User: What surface does this minibinder cover on the twitching motility protein PilT from Desulfofervidus auxilii?
Target: MGYIIDTDVCVDFLKNREFAVELFEKISEKDRYFISILTYYELLKGSYSKKQYKSVEVFASSIEILNLDGKIIKMGAEFYRDYRKRGITLSDIDCLIMATAKEKNLKIITRNVKHYPEKNLLSDFSLRMRI
Starting binder: MSESENETEEEREARLRRSRRFRLRRAKLAIRILNSGIDDDDADVDAFIRRGLQDLADLEREARQ

Advisor: It covers a mostly helical face, where the target's hydrophobic F13, L14, F24, V58 and F59 are bordered by acidic E25 and E29 and basic K50, K51 and K54. The binder's first helix lies across the hydrophobic patch, and its second meets the lysines. All structures and binding effects here are inferred by computation, not measured.

User: How does R26L alter the way the binder recognises the target?

Advisor: Predicted recognition worsens. Binder R26, in the first helix, has no stable target contact, so the contacts don't explain why the leucine candidate cannot be placed reliably.

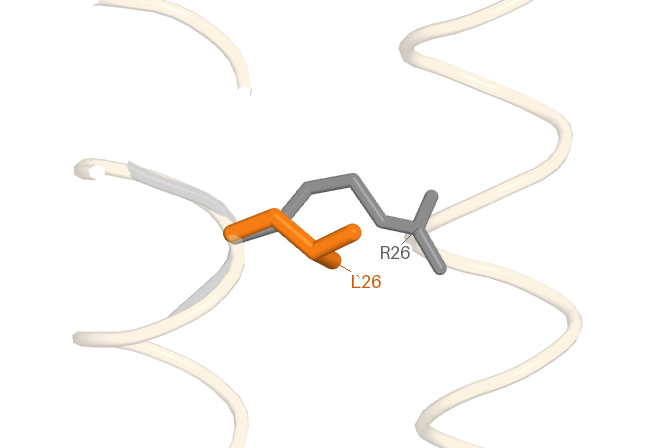
R26L, with no target residue near enough to draw; close-ups show old side chains in gray, new ones in orange and target residues in blue. Here and below, any dashes link polar atoms that lie close in one sampled model; the discussion ignores those that don't recur across predictions.

User: Is the candidate with R20Q, R23A and A27D a weaker or stronger partner?

Advisor: Much weaker, the prediction suggests, with no dependable pose. These first-helix positions originally sit near target R32 and against S62 and V58, respectively. Burying aspartate beside valine could be costly, but that mutation isn't isolated.

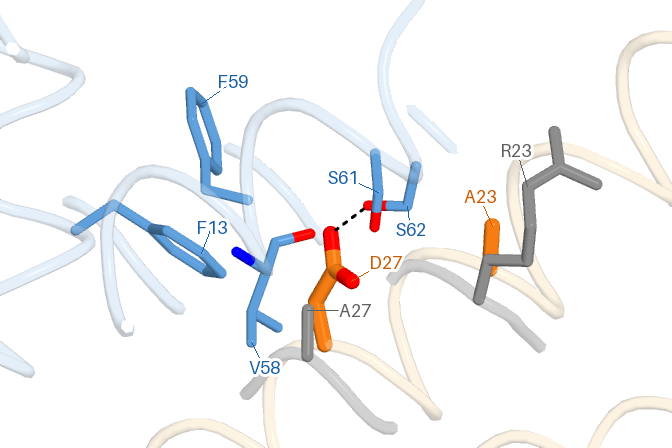
A27D and R23A with target F13, V58, F59, S61 and S62.

User: How would binding shift with R20E?

Advisor: It is predicted to weaken. Binder R20 lies near the like charge of target R32, so glutamate might seem a natural fit. Yet the pose becomes uncertain, which charge pairing doesn't explain.

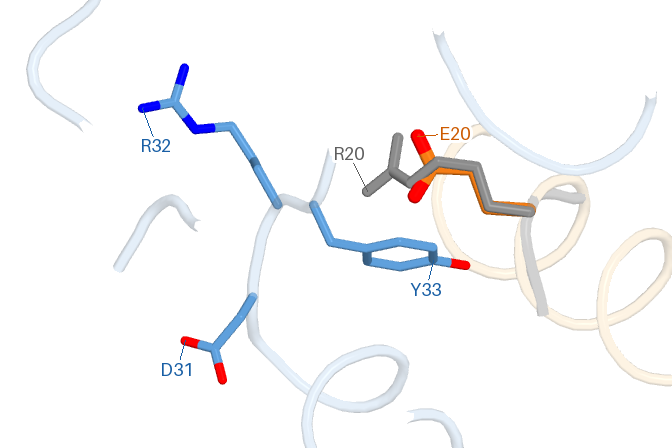
R20E with target D31, R32 and Y33.

User: Would R23K, R32K and I49T be a step forward or backward?

Advisor: Backward, as modelled, with no clear placement. Originally, binder R23 rests on target S62, binder R32 grazes target N16, and second-helix I49 leans on target K54. Threonine offers less hydrophobic surface, though any of the three could be responsible.

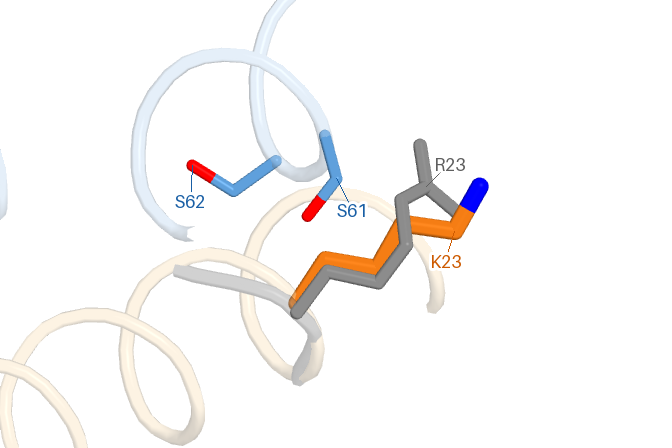
R23K with target S61 and S62.

User: What does G37V do to recognition?

Advisor: Computed recognition worsens, and the pose is unresolved. Binder G37, in the loop between the helices, only brushes target K51. Valine may restrict a turn that glycine allows.

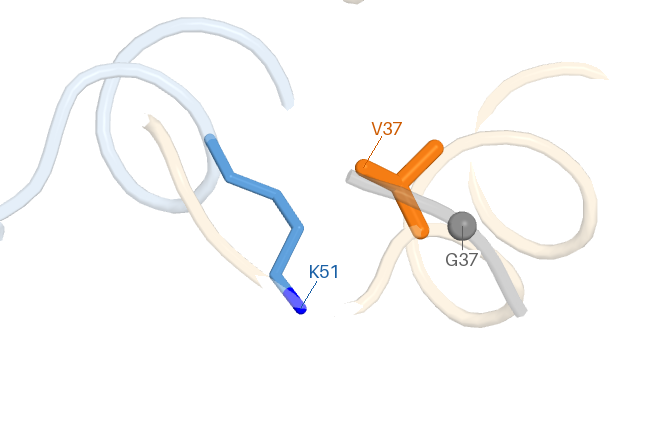
G37V with target K51.

User: Does D44E make a weaker or stronger partner?

Advisor: Much stronger, by prediction, and this candidate replaces the starting binder as the current lead. Neither side chain at this second-helix position holds a target contact, so the effect appears indirect. Elsewhere, binder R20 leaves target R32, packs against S28 and hydrogen-bonds to the backbones of S28 and E29, while binder R17 loses its hydrogen bond and packing with E29.

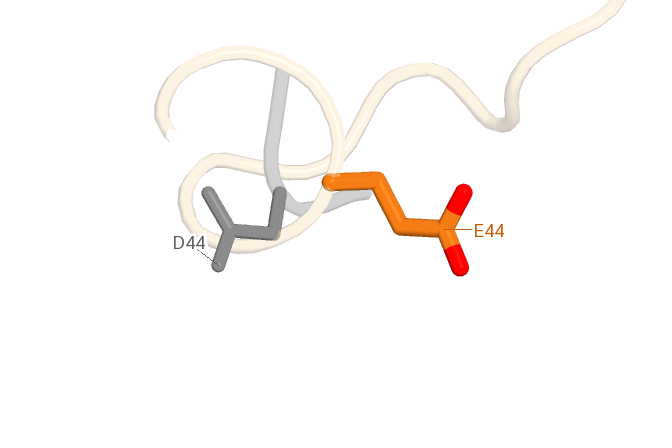
D44E, with no target residue near enough to draw.

User: How would binding shift if the current lead took on R23N?

Advisor: It is expected to stay about the same, so the lead stands. Binder R23 hydrogen-bonds to the backbone of target S62, whereas asparagine simply rests against that serine. The bond seems dispensable.

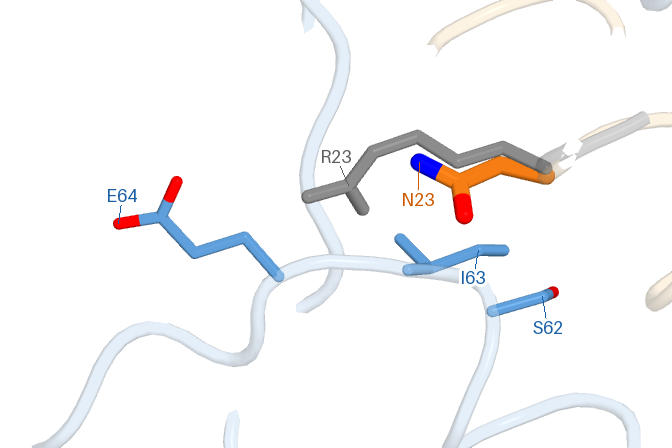
R23N with target S62, I63 and E64.

User: Would L56I move the binder forward or backward?

Advisor: Far backward, in the prediction. Neither residue at this second-helix position steadily touches the target, yet the binder docks differently. Isoleucine branches closer to the backbone and might disturb the binder's own packing.

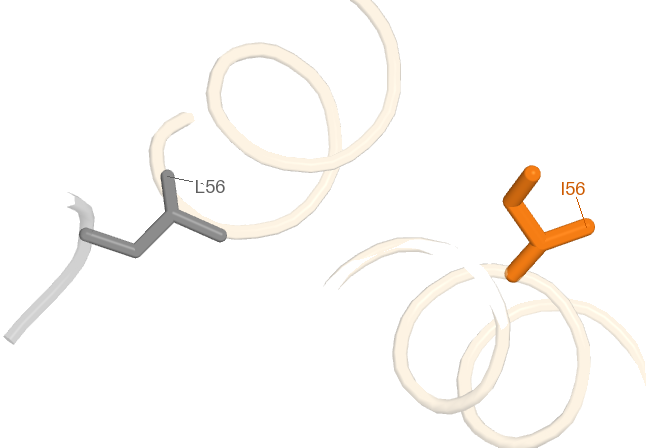
L56I, with the old binder laid onto the new pose and no target residue within drawing range.

User: How do L24I, A27N and L34I alter recognition?

Advisor: Predicted recognition worsens sharply. Along the first helix, position 24 trades target S28 for F13, and position 34 trades target Q52 for S55. Where alanine touches only target F13, binder N27 also reaches F59 and I63 and hydrogen-bonds to Y33 and S62. However, binder R20 loses its hold on target S28 and K30, so the new contacts may displace more useful ones.

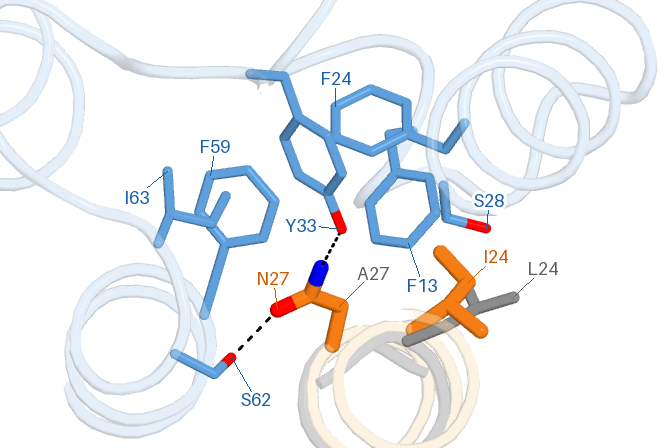
A27N and L24I with target F13, F24, S28, Y33, F59, S62 and I63.

User: Is the candidate with D42Q, V45I and D46M weaker or stronger?

Advisor: Much weaker, as computed, and without a reliable pose. In the lead's second helix, D42 forms a salt bridge with target K50, while V45 presses on target K50 and K54 and D46 skims both. Removing two acids beside lysines plausibly hurts, though V45I may contribute.

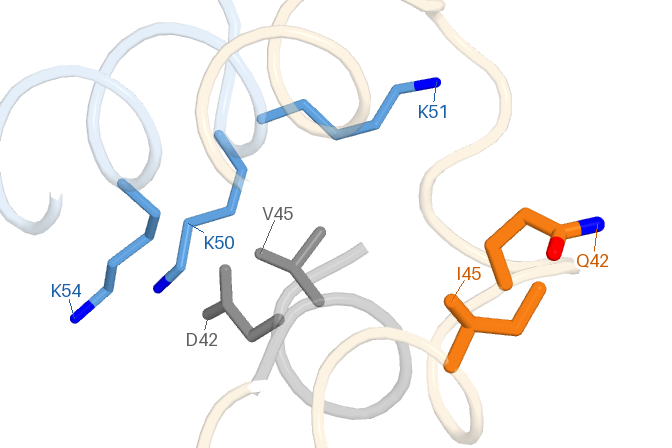
V45I and D42Q, laid onto the earlier pose, with target K50, K51 and K54.

User: How would binding respond to A27M, A30V and D40S?

Advisor: It is predicted to weaken greatly. Binder M27 spreads from target F13 to F24, Y33, F59 and I63, and binder V30 adds target L14 to S55, V58 and F59. In the loop, serine loses D40's packing on target S49 and K50 and its hydrogen bonds to the K50 and K51 backbones. Either that lost anchor or crowding under the first helix could explain the result.

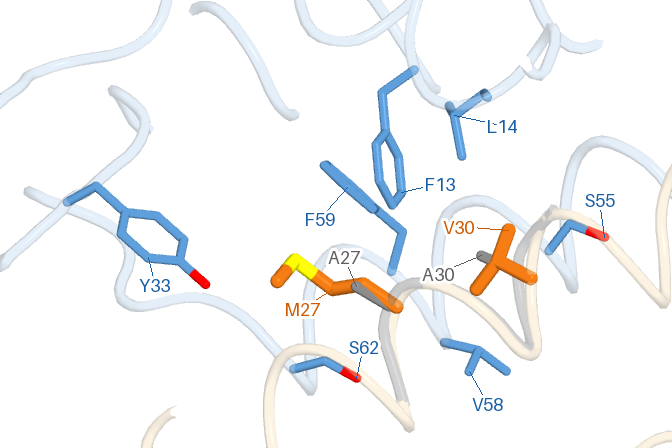
A30V and A27M with target F13, L14, Y33, S55, V58, F59 and S62.

User: With D44E in place, is R26L a step forward or backward?

Advisor: A large predicted step backward. Binder R26 now lies against target S61 and S62, and the leucine candidate finds no convincing pose. Leucine may suit this polar edge poorly.

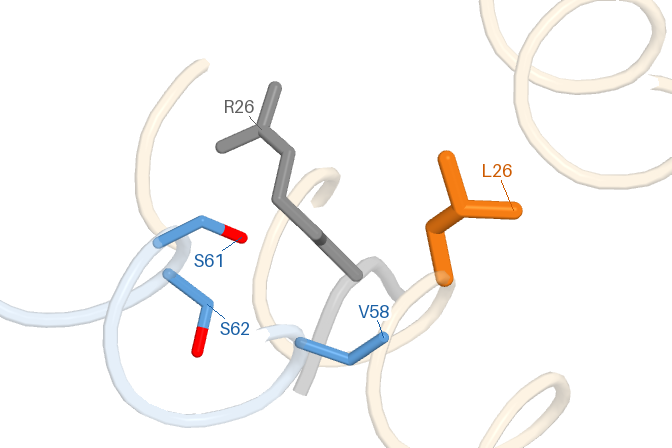
R26L with target V58, S61 and S62.

User: How does V45Q alter recognition?

Advisor: Modelled recognition becomes far worse, with placement uncertain. Binder V45 nestles against target K50 and K54. Lysines have long hydrocarbon stems, which probably suit compact valine better than polar glutamine.

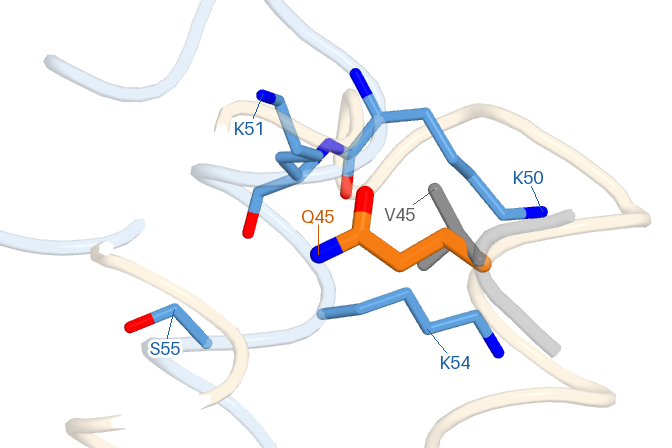
V45Q, laid onto the earlier pose, with target K50, K51, K54 and S55.

User: Is the M1E candidate a weaker or stronger partner?

Advisor: Apparently neither, by prediction, and the lead stands. Neither methionine nor glutamate at the binder's N-terminus keeps a target contact.

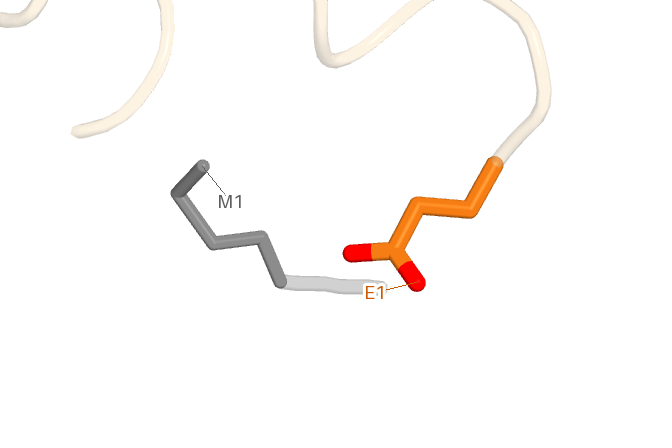
M1E, with the old binder laid onto the new pose and no target residue within drawing range.

User: How would binding shift with R23N, N35E and L59A?

Advisor: It is predicted to strengthen, and all three join D44E in the current lead. In the first helix, N35 only grazes target L14 and N16, whereas E35 packs against N16 and hydrogen-bonds to it. Binder N23 gives up the backbone bond to target S62, and second-helix position 59 has no lasting contact either way. Glutamate's longer reach is a plausible cause, but N35E isn't tested alone.

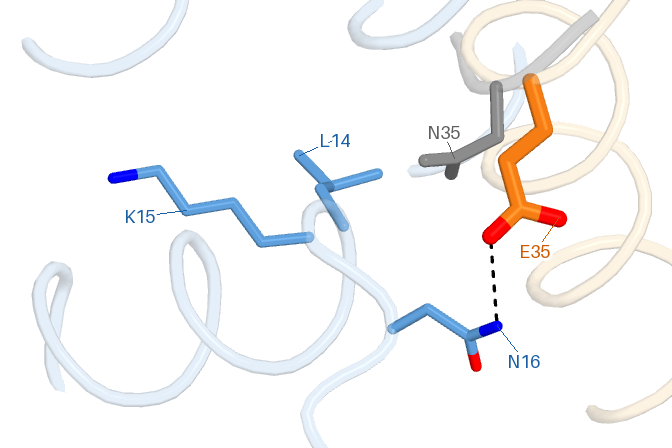
N35E with target L14, K15 and N16.

User: Would R26K, A30R and D42M take this lead forward or backward?

Advisor: Far backward, as modelled. Binder position 26 loses its hydrogen bonds to target S61, position 30 keeps target V58 but loses S55 and F59, and position 42 loses its salt bridge to target K50. The pose shifts, and binder R20 releases the target backbone. Arginine may be too bulky for alanine's space, though the mutations aren't separated.

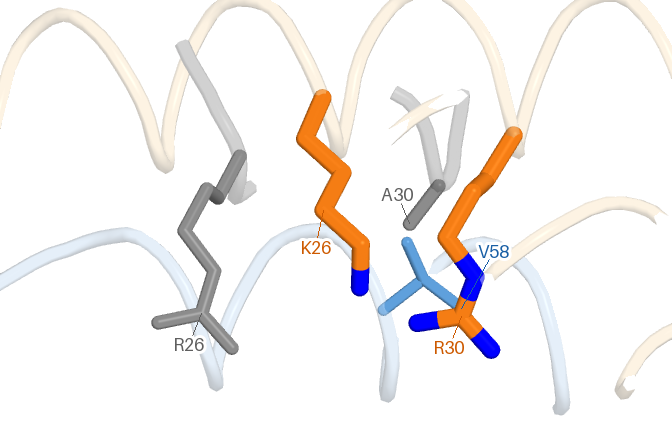
A30R and R26K with target V58, the old binder laid onto the new pose.

User: How do R20Y, I31V and V45A affect recognition?

Advisor: Predicted recognition falls steeply. Tyrosine merely brushes target S28, D31 and R32, without arginine's backbone hydrogen bonds. Binder V31 retains target F13, L14 and N16, but binder A45 loses valine's contacts with target K51 and K54. Positions 20 and 45 look the likelier causes, though neither is isolated here.

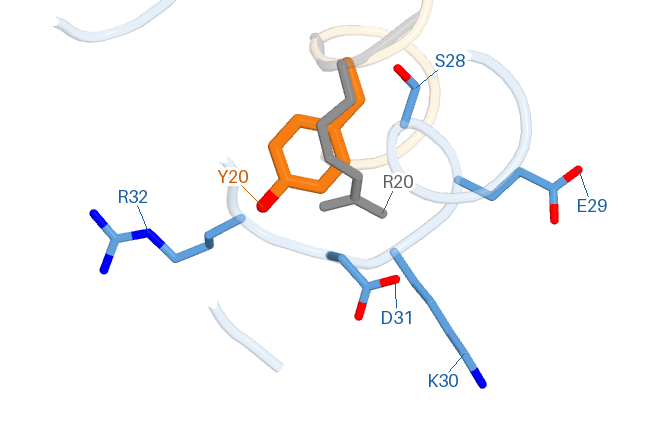
R20Y with target S28, E29, K30, D31 and R32.

User: Which design is best overall, and what does this target want?

Advisor: The best carries R23N, N35E, D44E and L59A, and is predicted to bind far better than the start: MSESENETEEEREARLRRSRRFNLRRAKLAIRILESGIDDDDAEVDAFIRRGLQDLADAEREARQ

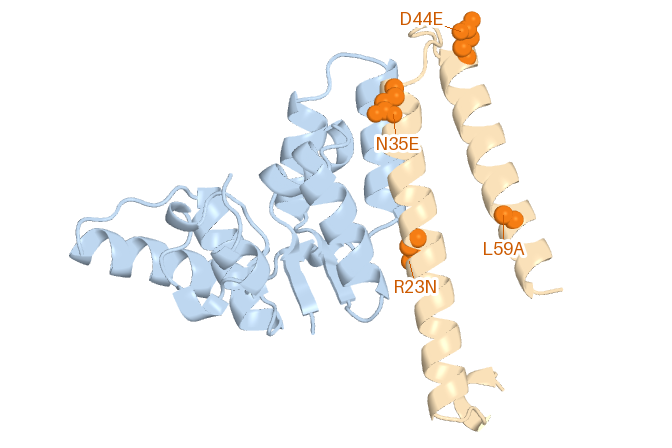
The final complex, with the target pale blue, the binder pale orange and side chains that differ from the start as orange spheres.

The predictions favor a hydrophobic first-helix face, with binder L24, I31 and L34 and small A27 and A30 covering target F13, L14, F24, V58 and F59. Polar side chains hold the rim: binder R20 bonds to the target's S28 and E29 backbones, R26 to target S61 and E35 to target N16, while binder R17 and K28 pair with target E29 and E25.

At the target's K50, K51 and K54, they favor the binder's acidic D40, D42 and D46 alongside hydrophobic V45 and I49. Away from the interface, they prefer glutamate at binder position 44 and leucine over isoleucine at 56.

They disfavor the tested replacements of binder R20, R26, G37 and V45, and combinations that enlarge A27 or A30 or remove the acids facing the lysines, even when new contacts appear.